# Minibinder designs against a Bacteroidota signal peptide protein

Target, a signal peptide protein from Bacteroidota (possibly a single domain of it): MNRTFIALIFIFNFVFASSGQSPLGIWKTVDDESGKEKSYVEIFEKNGKLYGKVVKLLEGATTDVCTACKGTKKGKKLVGMEILWDLSKSGKVWDDGTIMDPKNGKEYSCKIELEGQDKLKVRGYLGFSLLGRTQTWFRVK

Starting binder: MSEEDLMRAALKLLYAMATRDDRRARRSYRRLVGMVRRSDFLDEQSLRELRALYAAYLRMRAAERGQ

Co-folded model of the target and the binder:
Amino acid sequence: MNRTFIALIFIFNFVFASSGQSPLGIWKTVDDESGKEKSYVEIFEKNGKLYGKVVKLLEGATTDVCTACKGTKKGKKLVGMEILWDLSKSGKVWDDGTIMDPKNGKEYSCKIELEGQDKLKVRGYLGFSLLGRTQTWFRVK
Amino acid sequence: MSEEDLMRAALKLLYAMATRDDRRARRSYRRLVGMVRRSDFLDEQSLRELRALYAAYLRMRAAERGQ
Repeated sequence: MNRTFIALIFIFNFVFASSGQSPLGIWKTVDDESGKEKSYVEIFEKNGKLYGKVVKLLEGATTDVCTACKGTKKGKKLVGMEILWDLSKSGKVWDDGTIMDPKNGKEYSCKIELEGQDKLKVRGYLGFSLLGRTQTWFRVK
Repeated sequence: MSEEDLMRAALKLLYAMATRDDRRARRSYRRLVGMVRRSDFLDEQSLRELRALYAAYLRMRAAERGQ
């Protein structure tokens, strides 16, 4: 008679084991030029892919709406906006996604990779990954 | 310099390498390096990766001719 105790241990361990070493969570973004903190972005999983939405603006943010965005995002509040979408896992990297820069509304192909537990390398690129730019985001927790 | 110009230059390099046209590959590589250096968007990692790609091509070609 050992049915319920073993099942609870497996369920409990499975839930806790996945969160501490993934891109999921809240990340602080920094402006490349000024070095000022711009936003918090929450990265979350939906249907096996990663997405990122702005959850808070910081003092380095210059506006709270995306006037330069296209389509349904034009003129919308940055808080709540998805700026990162459709990343697929490929080993240690999540790639084949898209990131949008709210300053100019431009969209880039995107890949992300953890550096340790508290840094996220976020690369936006033009078709080929070698034609791109990398930013470092810092885990908030 | 437009995003389309960068992509066209990169495709020219890739095609020259795929067809093993060493003169065209060298010319395309030099042109693309110059474009990357002038870009306000592309970073030093872009330049390092481009140089590594071309160096790998040269090593492959040297090995092919050494056989």

Every structure and outcome here was predicted, and none came from a binding measurement.

## The binder loop and helix 1

The first design swapped D to G at position 40, in the binder's loop, and underperformed the starting sequence in silico. Both residues only grazed target R133. Next door, binder F41 lost its packing against target G132 and R133, although helix 1 gained contacts with target Y108 and L126. A flexible glycine may have loosened the loop.

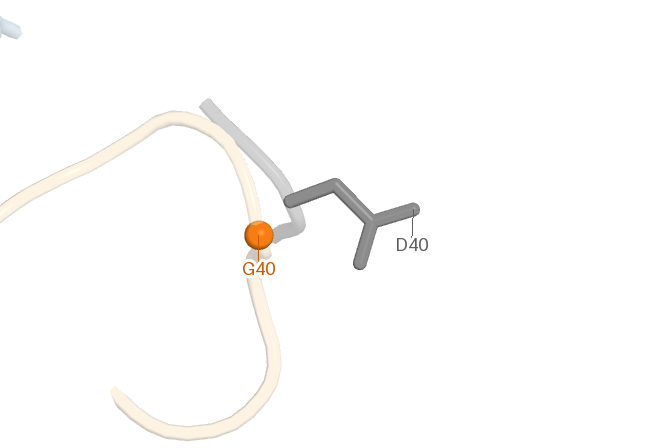
D to G at binder position 40, with the old side chain gray and the new one orange; target residues, blue in the close-ups, are too distant to appear here. Dashes in these pictures mark polar contacts in a single prediction; some don't hold up in repeat predictions, and the text doesn't count them.

Swapping L to E at position 6, in helix 1, left computed binding about the same. Either side chain made only glancing contact with target L126 and L131, which suggested a peripheral position with room for a charge. The starting binder remained the parent sequence.

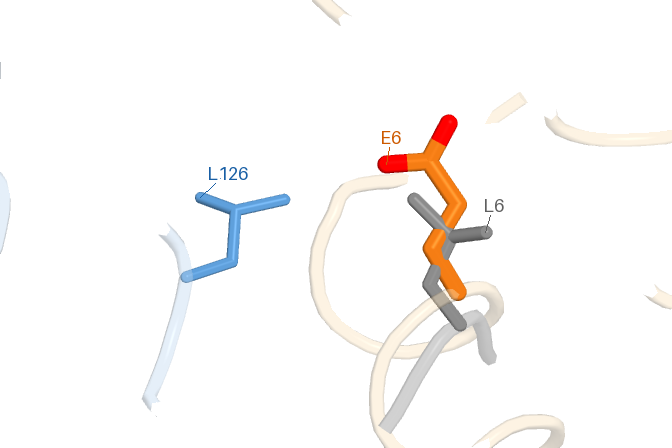
L to E at binder position 6, beside target L126.

A design with L to F at position 42, in the loop, was inferior by the score. The leucine had rested against target L131 and G132, and the phenylalanine kept both while also reaching L126. Binder L6 and S46 gained packing too, so the contacts did not explain the decline.

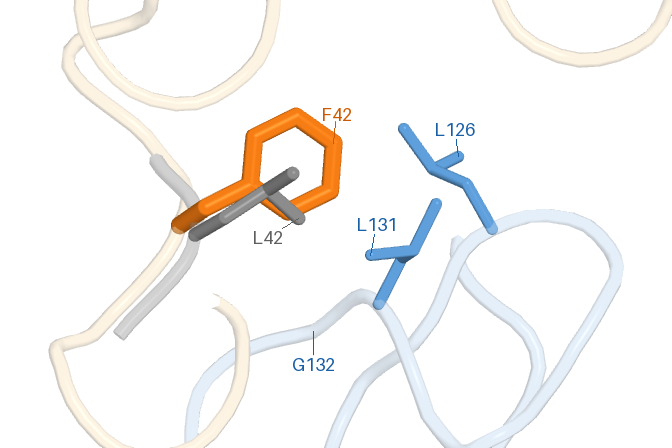
L to F at binder position 42, with target L126, L131 and G132.

With L to E at position 14, in helix 1, computed binding went down sharply. The leucine had lain against target F128, whereas the glutamate design could not be placed reliably on the target. A carboxylate was probably a poor neighbor for that nonpolar ring.

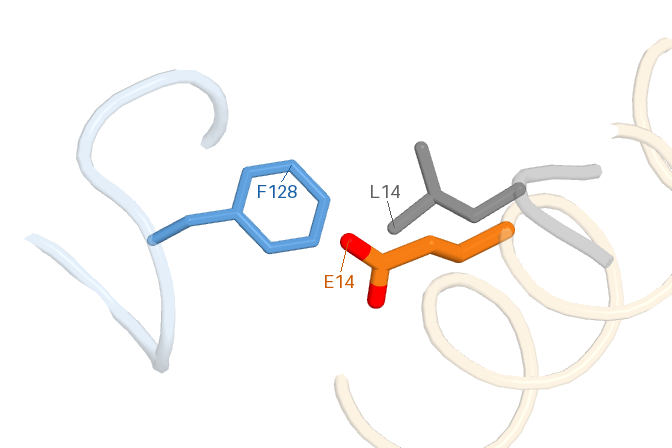
L to E at binder position 14, beside target F128.

The swap of M to S at position 7, also in helix 1, underperformed in silico. The methionine had covered target G127 and F128, but the serine merely brushed L126 and G127. A short polar side chain apparently lacked the reach and the greasy surface to engage the target's ring.

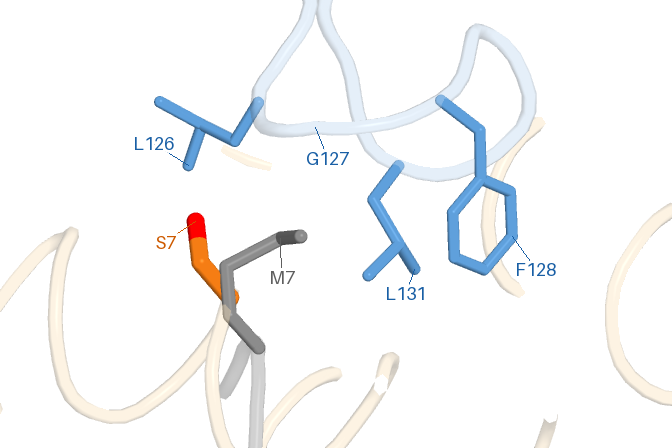
M to S at binder position 7, with target L126, G127, F128 and L131.

## Binder position 41 and helix 2

Changing F to W at position 41, in the loop, gave a design that was superior by the score. The tryptophan preserved the phenylalanine's packing against target Y108, L126, G132 and R133, along with the backbone hydrogen bond to R133, and it added contact with target G124. Glycine leaves the backbone exposed, and the broader indole ring plausibly filled the space above it. This design became the parent sequence.

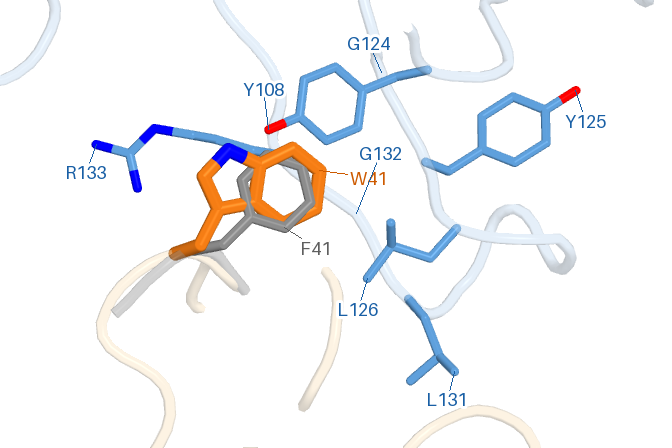
F to W at binder position 41, among target residues including Y108, G124, L126 and R133.

The next design, L to E at position 32 in helix 2, underperformed by a wide margin in silico. The leucine had made no consistent contact with the target. The glutamate just skimmed target L131, and binder E49 gained a hydrogen bond to the backbone of target L130. These contacts did not account for the loss, though the charge may have disturbed the binder's own hydrophobic packing.

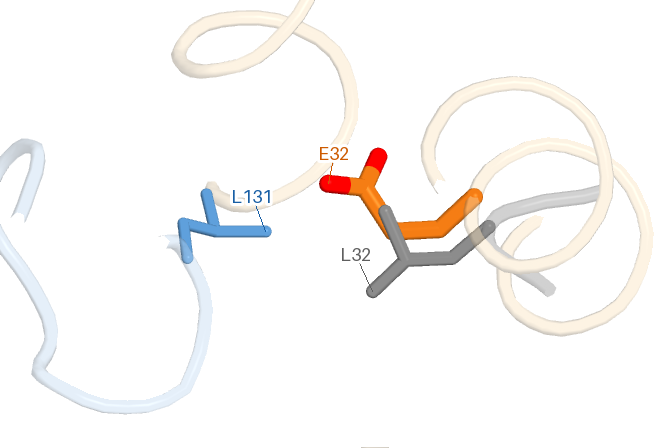
L to E at binder position 32, near target L131.

Back in the loop, W to L at position 41 sent computed binding far down. The leucine gave up the tryptophan's contacts with target Y108, G124 and L126 and scarcely met G132 and R133. The backbone hydrogen bond to R133 now came from binder D40. With tryptophan ahead of phenylalanine and leucine well behind tryptophan, this patch seemed to need a broad, flat ring as well as hydrophobicity.

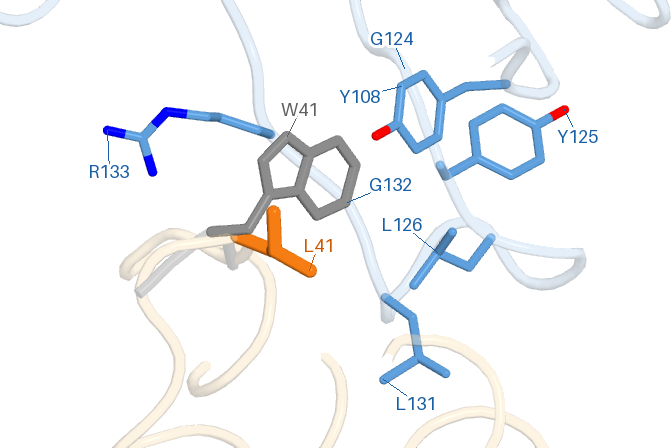
W to L at binder position 41, with target residues including Y108, G124, L126, G132 and R133.

## Around target R123 and L130

A swap of D to M at position 43, in the loop, was far inferior by the score. The aspartate had formed a salt bridge with target R123, a backbone-to-backbone hydrogen bond with G132 and a hydrogen bond to the backbone of T134, while leaning on R133. The methionine held no lasting contact, and the binder sat differently on the target. That polar network probably helped fix the binder's orientation.

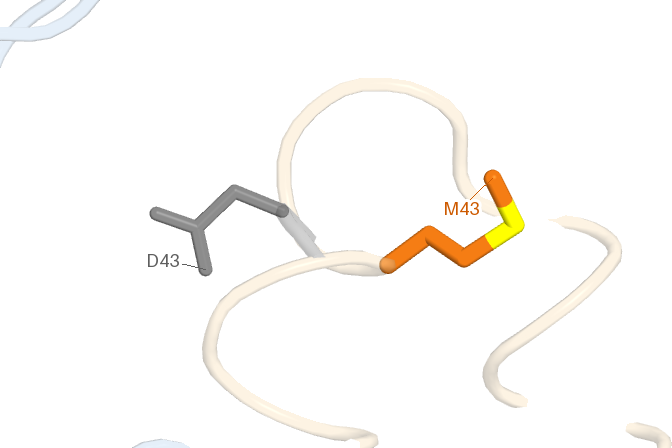
D to M at binder position 43, with the old binder overlaid on the new pose and no target residue near enough to draw.

Computed binding went down with Q to N at position 45, in helix 3. The glutamine had lain against target R123 and hydrogen bonded to both R123 and T134, while the asparagine only grazed R123. The two share an amide group, so the missing methylene likely left it short of its partners.

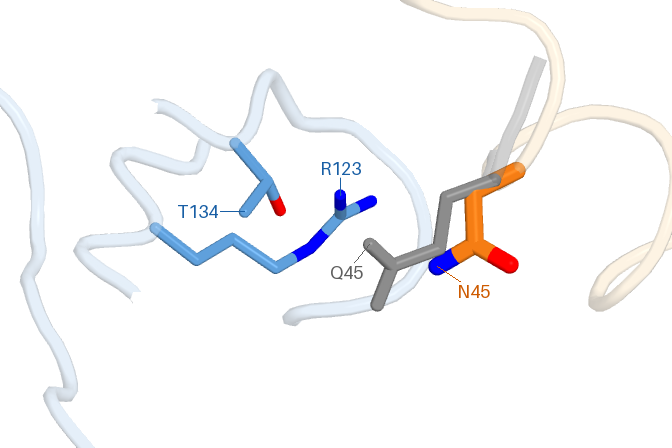
Q to N at binder position 45, with target R123 and T134.

One design combined A to Y at position 10, V to I at position 36 and E to A at position 44, and it outperformed the parent sequence in silico. In helix 1, the alanine had met only target F128, whereas the tyrosine spread across F128, L130 and L131. Position 36, in helix 2, traded a faint contact with target L131 for one with L130. Position 44, in helix 3, had no regular target partner before or after, and binder E3 lost a salt bridge to target K106.

Wider cover of the target's nonpolar loop was a plausible source of the gain, but no swap was tested alone. All three were carried into the new parent sequence.

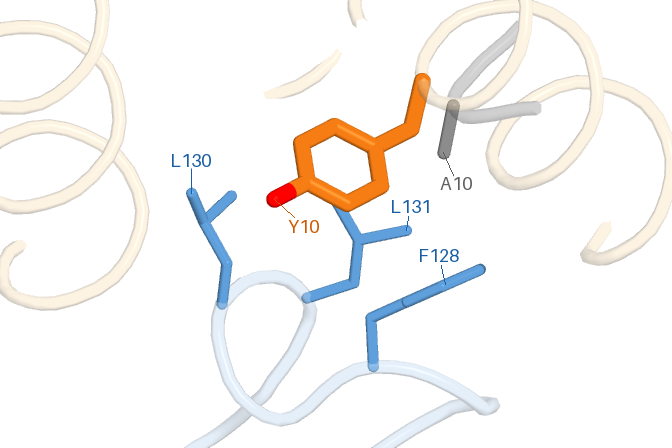
A to Y at binder position 10, with target F128, L130 and L131.

After S to M at position 46, in helix 3, computed binding went down steeply. The serine had hydrogen bonded to target R123 and to the backbone of L130 and G132. With methionine, no trustworthy arrangement of the complex emerged. The longer side chain lacked the hydroxyl and probably crowded a tight polar site.

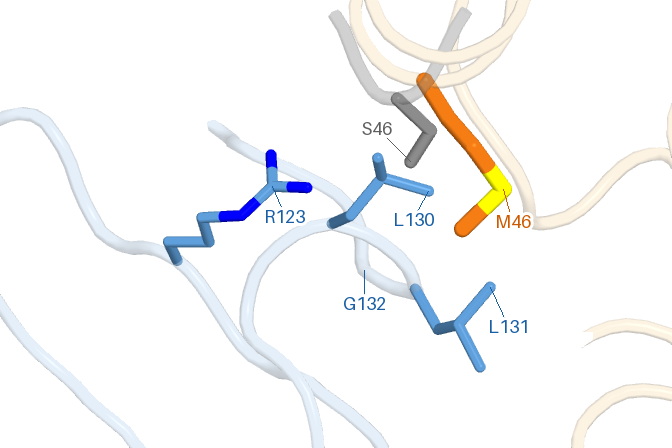
S to M at binder position 46, with target R123, L130, L131 and G132.

## Target L126 to F128 and the neighboring strands

The design carrying E to T at position 3, near the start of helix 1, was markedly inferior by the score. Both residues sat against target L126. The swap removed a negative charge and introduced a branched residue less suited to helices, but the contacts left so large a drop unexplained.

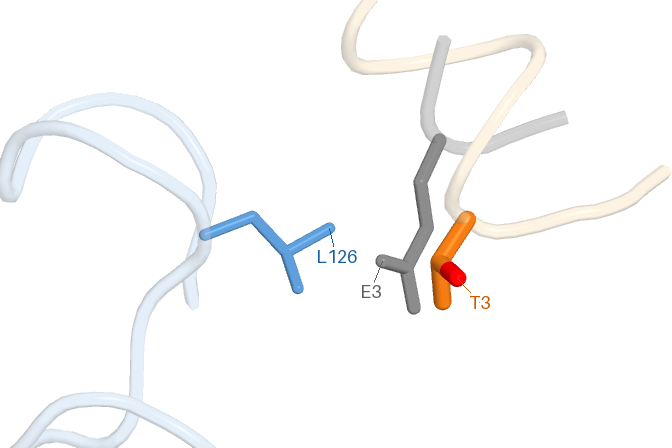
E to T at binder position 3, beside target L126.

With M to L at position 7, one helical turn along, computed binding went up. In the parent sequence, the methionine no longer lay on target F128 and only brushed L126 and L131. The leucine restored packing against F128, perhaps because its compact shape fitted better beside binder Y10. Like the earlier serine result, this pointed to the value of nonpolar contact with that ring. The design became the parent sequence.

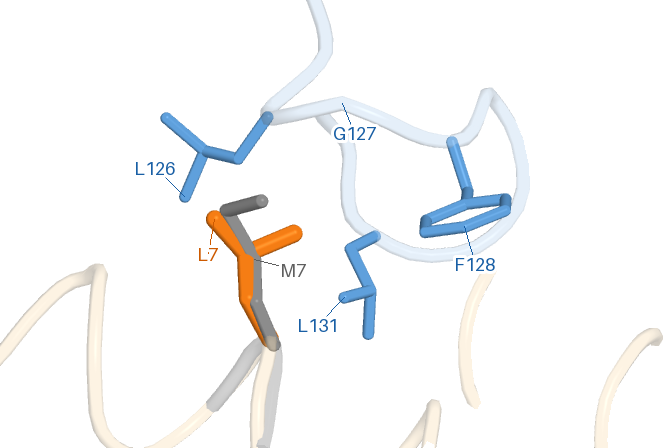
M to L at binder position 7, with target L126, G127, F128 and L131.

Together, Y to L at position 10, S to T at position 28 and W to P at position 41 heavily underperformed in silico. The design had no dependable placement on the target. Binder S28, in helix 2, had lacked a stable target contact, but Y10 had covered target F128, L130 and L131, and W41 had occupied the patch around Y108 and G124. Losing both rings, with proline also constraining the loop, was a likely cause, though the swaps' effects could not be separated.

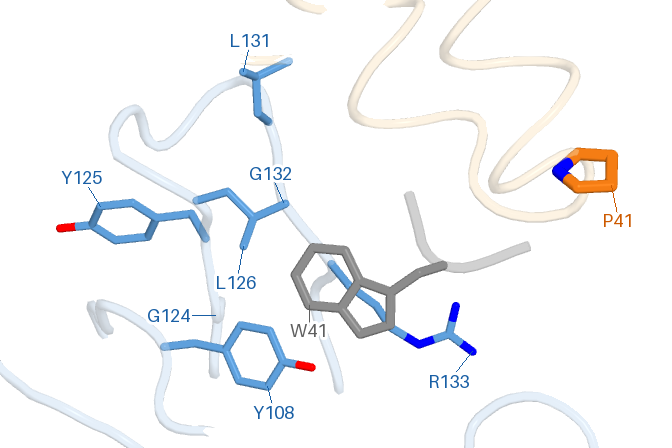
W to P at binder position 41, overlaid on the earlier design's pose, with target residues including Y108, G124, L126 and R133.

Swapping D to N at position 43, in the loop, proved far inferior by the score. The aspartate had linked target R123, G132, R133 and T134, and the asparagine design could not be positioned with any certainty. Asparagine has nearly the same shape but no charge. Taken with the methionine result, this suggested that the carboxylate paired with target R123 was what mattered.

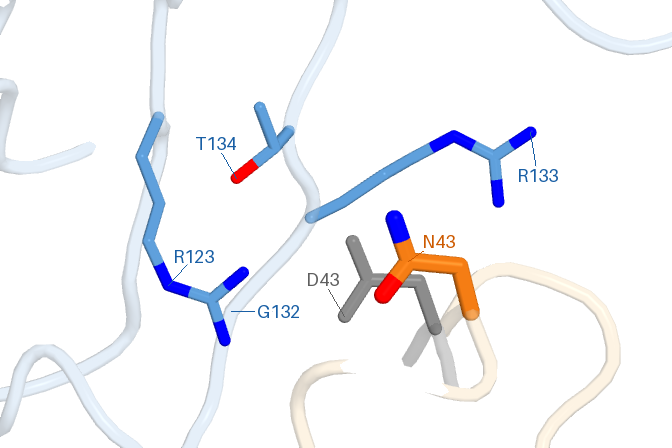
D to N at binder position 43, overlaid on the earlier design's pose, with target R123, G132, R133 and T134.

A design with L to M at position 7, Y to A at position 10 and R to K at position 65 underperformed in silico. The methionine lay against target G127 and F128, where the leucine had met F128 alone. The alanine kept target F128 but lost L130 and L131, and position 65, in helix 3, stayed out of regular contact. Binder L50 also came off target L130, while binder E3 regained its salt bridge to target K106 and binder E49 hydrogen bonded to the L130 backbone. These polar gains apparently did not offset the thinner nonpolar cover, although no single swap could be blamed.

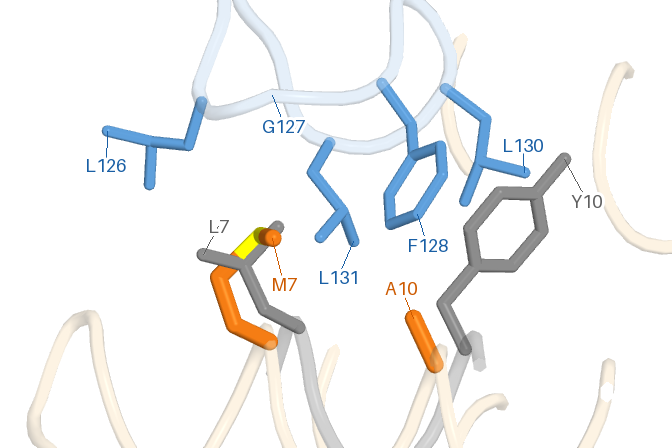
L to M at binder position 7 and Y to A at position 10, with target L126, G127, F128, L130 and L131.

## The interface as a whole

The best design overall was the one made by swapping M to L at position 7: MSEEDLLRAYLKLLYAMATRDDRRARRSYRRLVGMIRRSDWLDAQSLRELRALYAAYLRMRAAERGQ

It differed from the starting binder by L7, Y10, I36, W41 and A44. It far outperformed that binder in silico, and its interface was predicted with confidence.

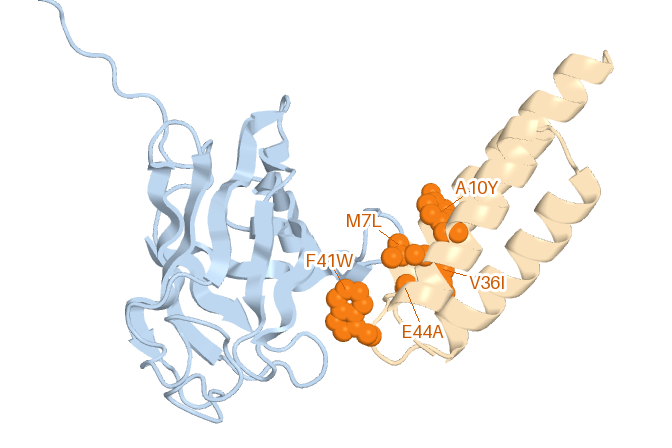
The whole final complex, with the target pale blue, the binder pale orange and the side chains that differ from the start as orange spheres.

The predictions favored a binder loop anchored on the target's strands. Position 41 did best with tryptophan spanning target Y108, G124, L126, G132 and R133, position 42 with leucine rather than phenylalanine, and position 43 with a negatively charged aspartate facing target R123. In helix 3, the long amide of binder Q45 and the small hydroxyl of S46 completed the hydrogen bonding around that arginine.

On the target's nonpolar loop, the predictions favored hydrophobic cover: binder L7, Y10 and L11 around target F128, with Y10 extending to L130 and L131 and binder E49 and L50 resting on L130. The support for Y10 came only from combined swaps. They also favored keeping binder E3 and D40, for less clear reasons. The changes to avoid were glutamate at position 14 or 32, a short polar residue at 7, loss of the ring at 41, a neutral residue at 43, a shorter amide at 45 and bulk at 46.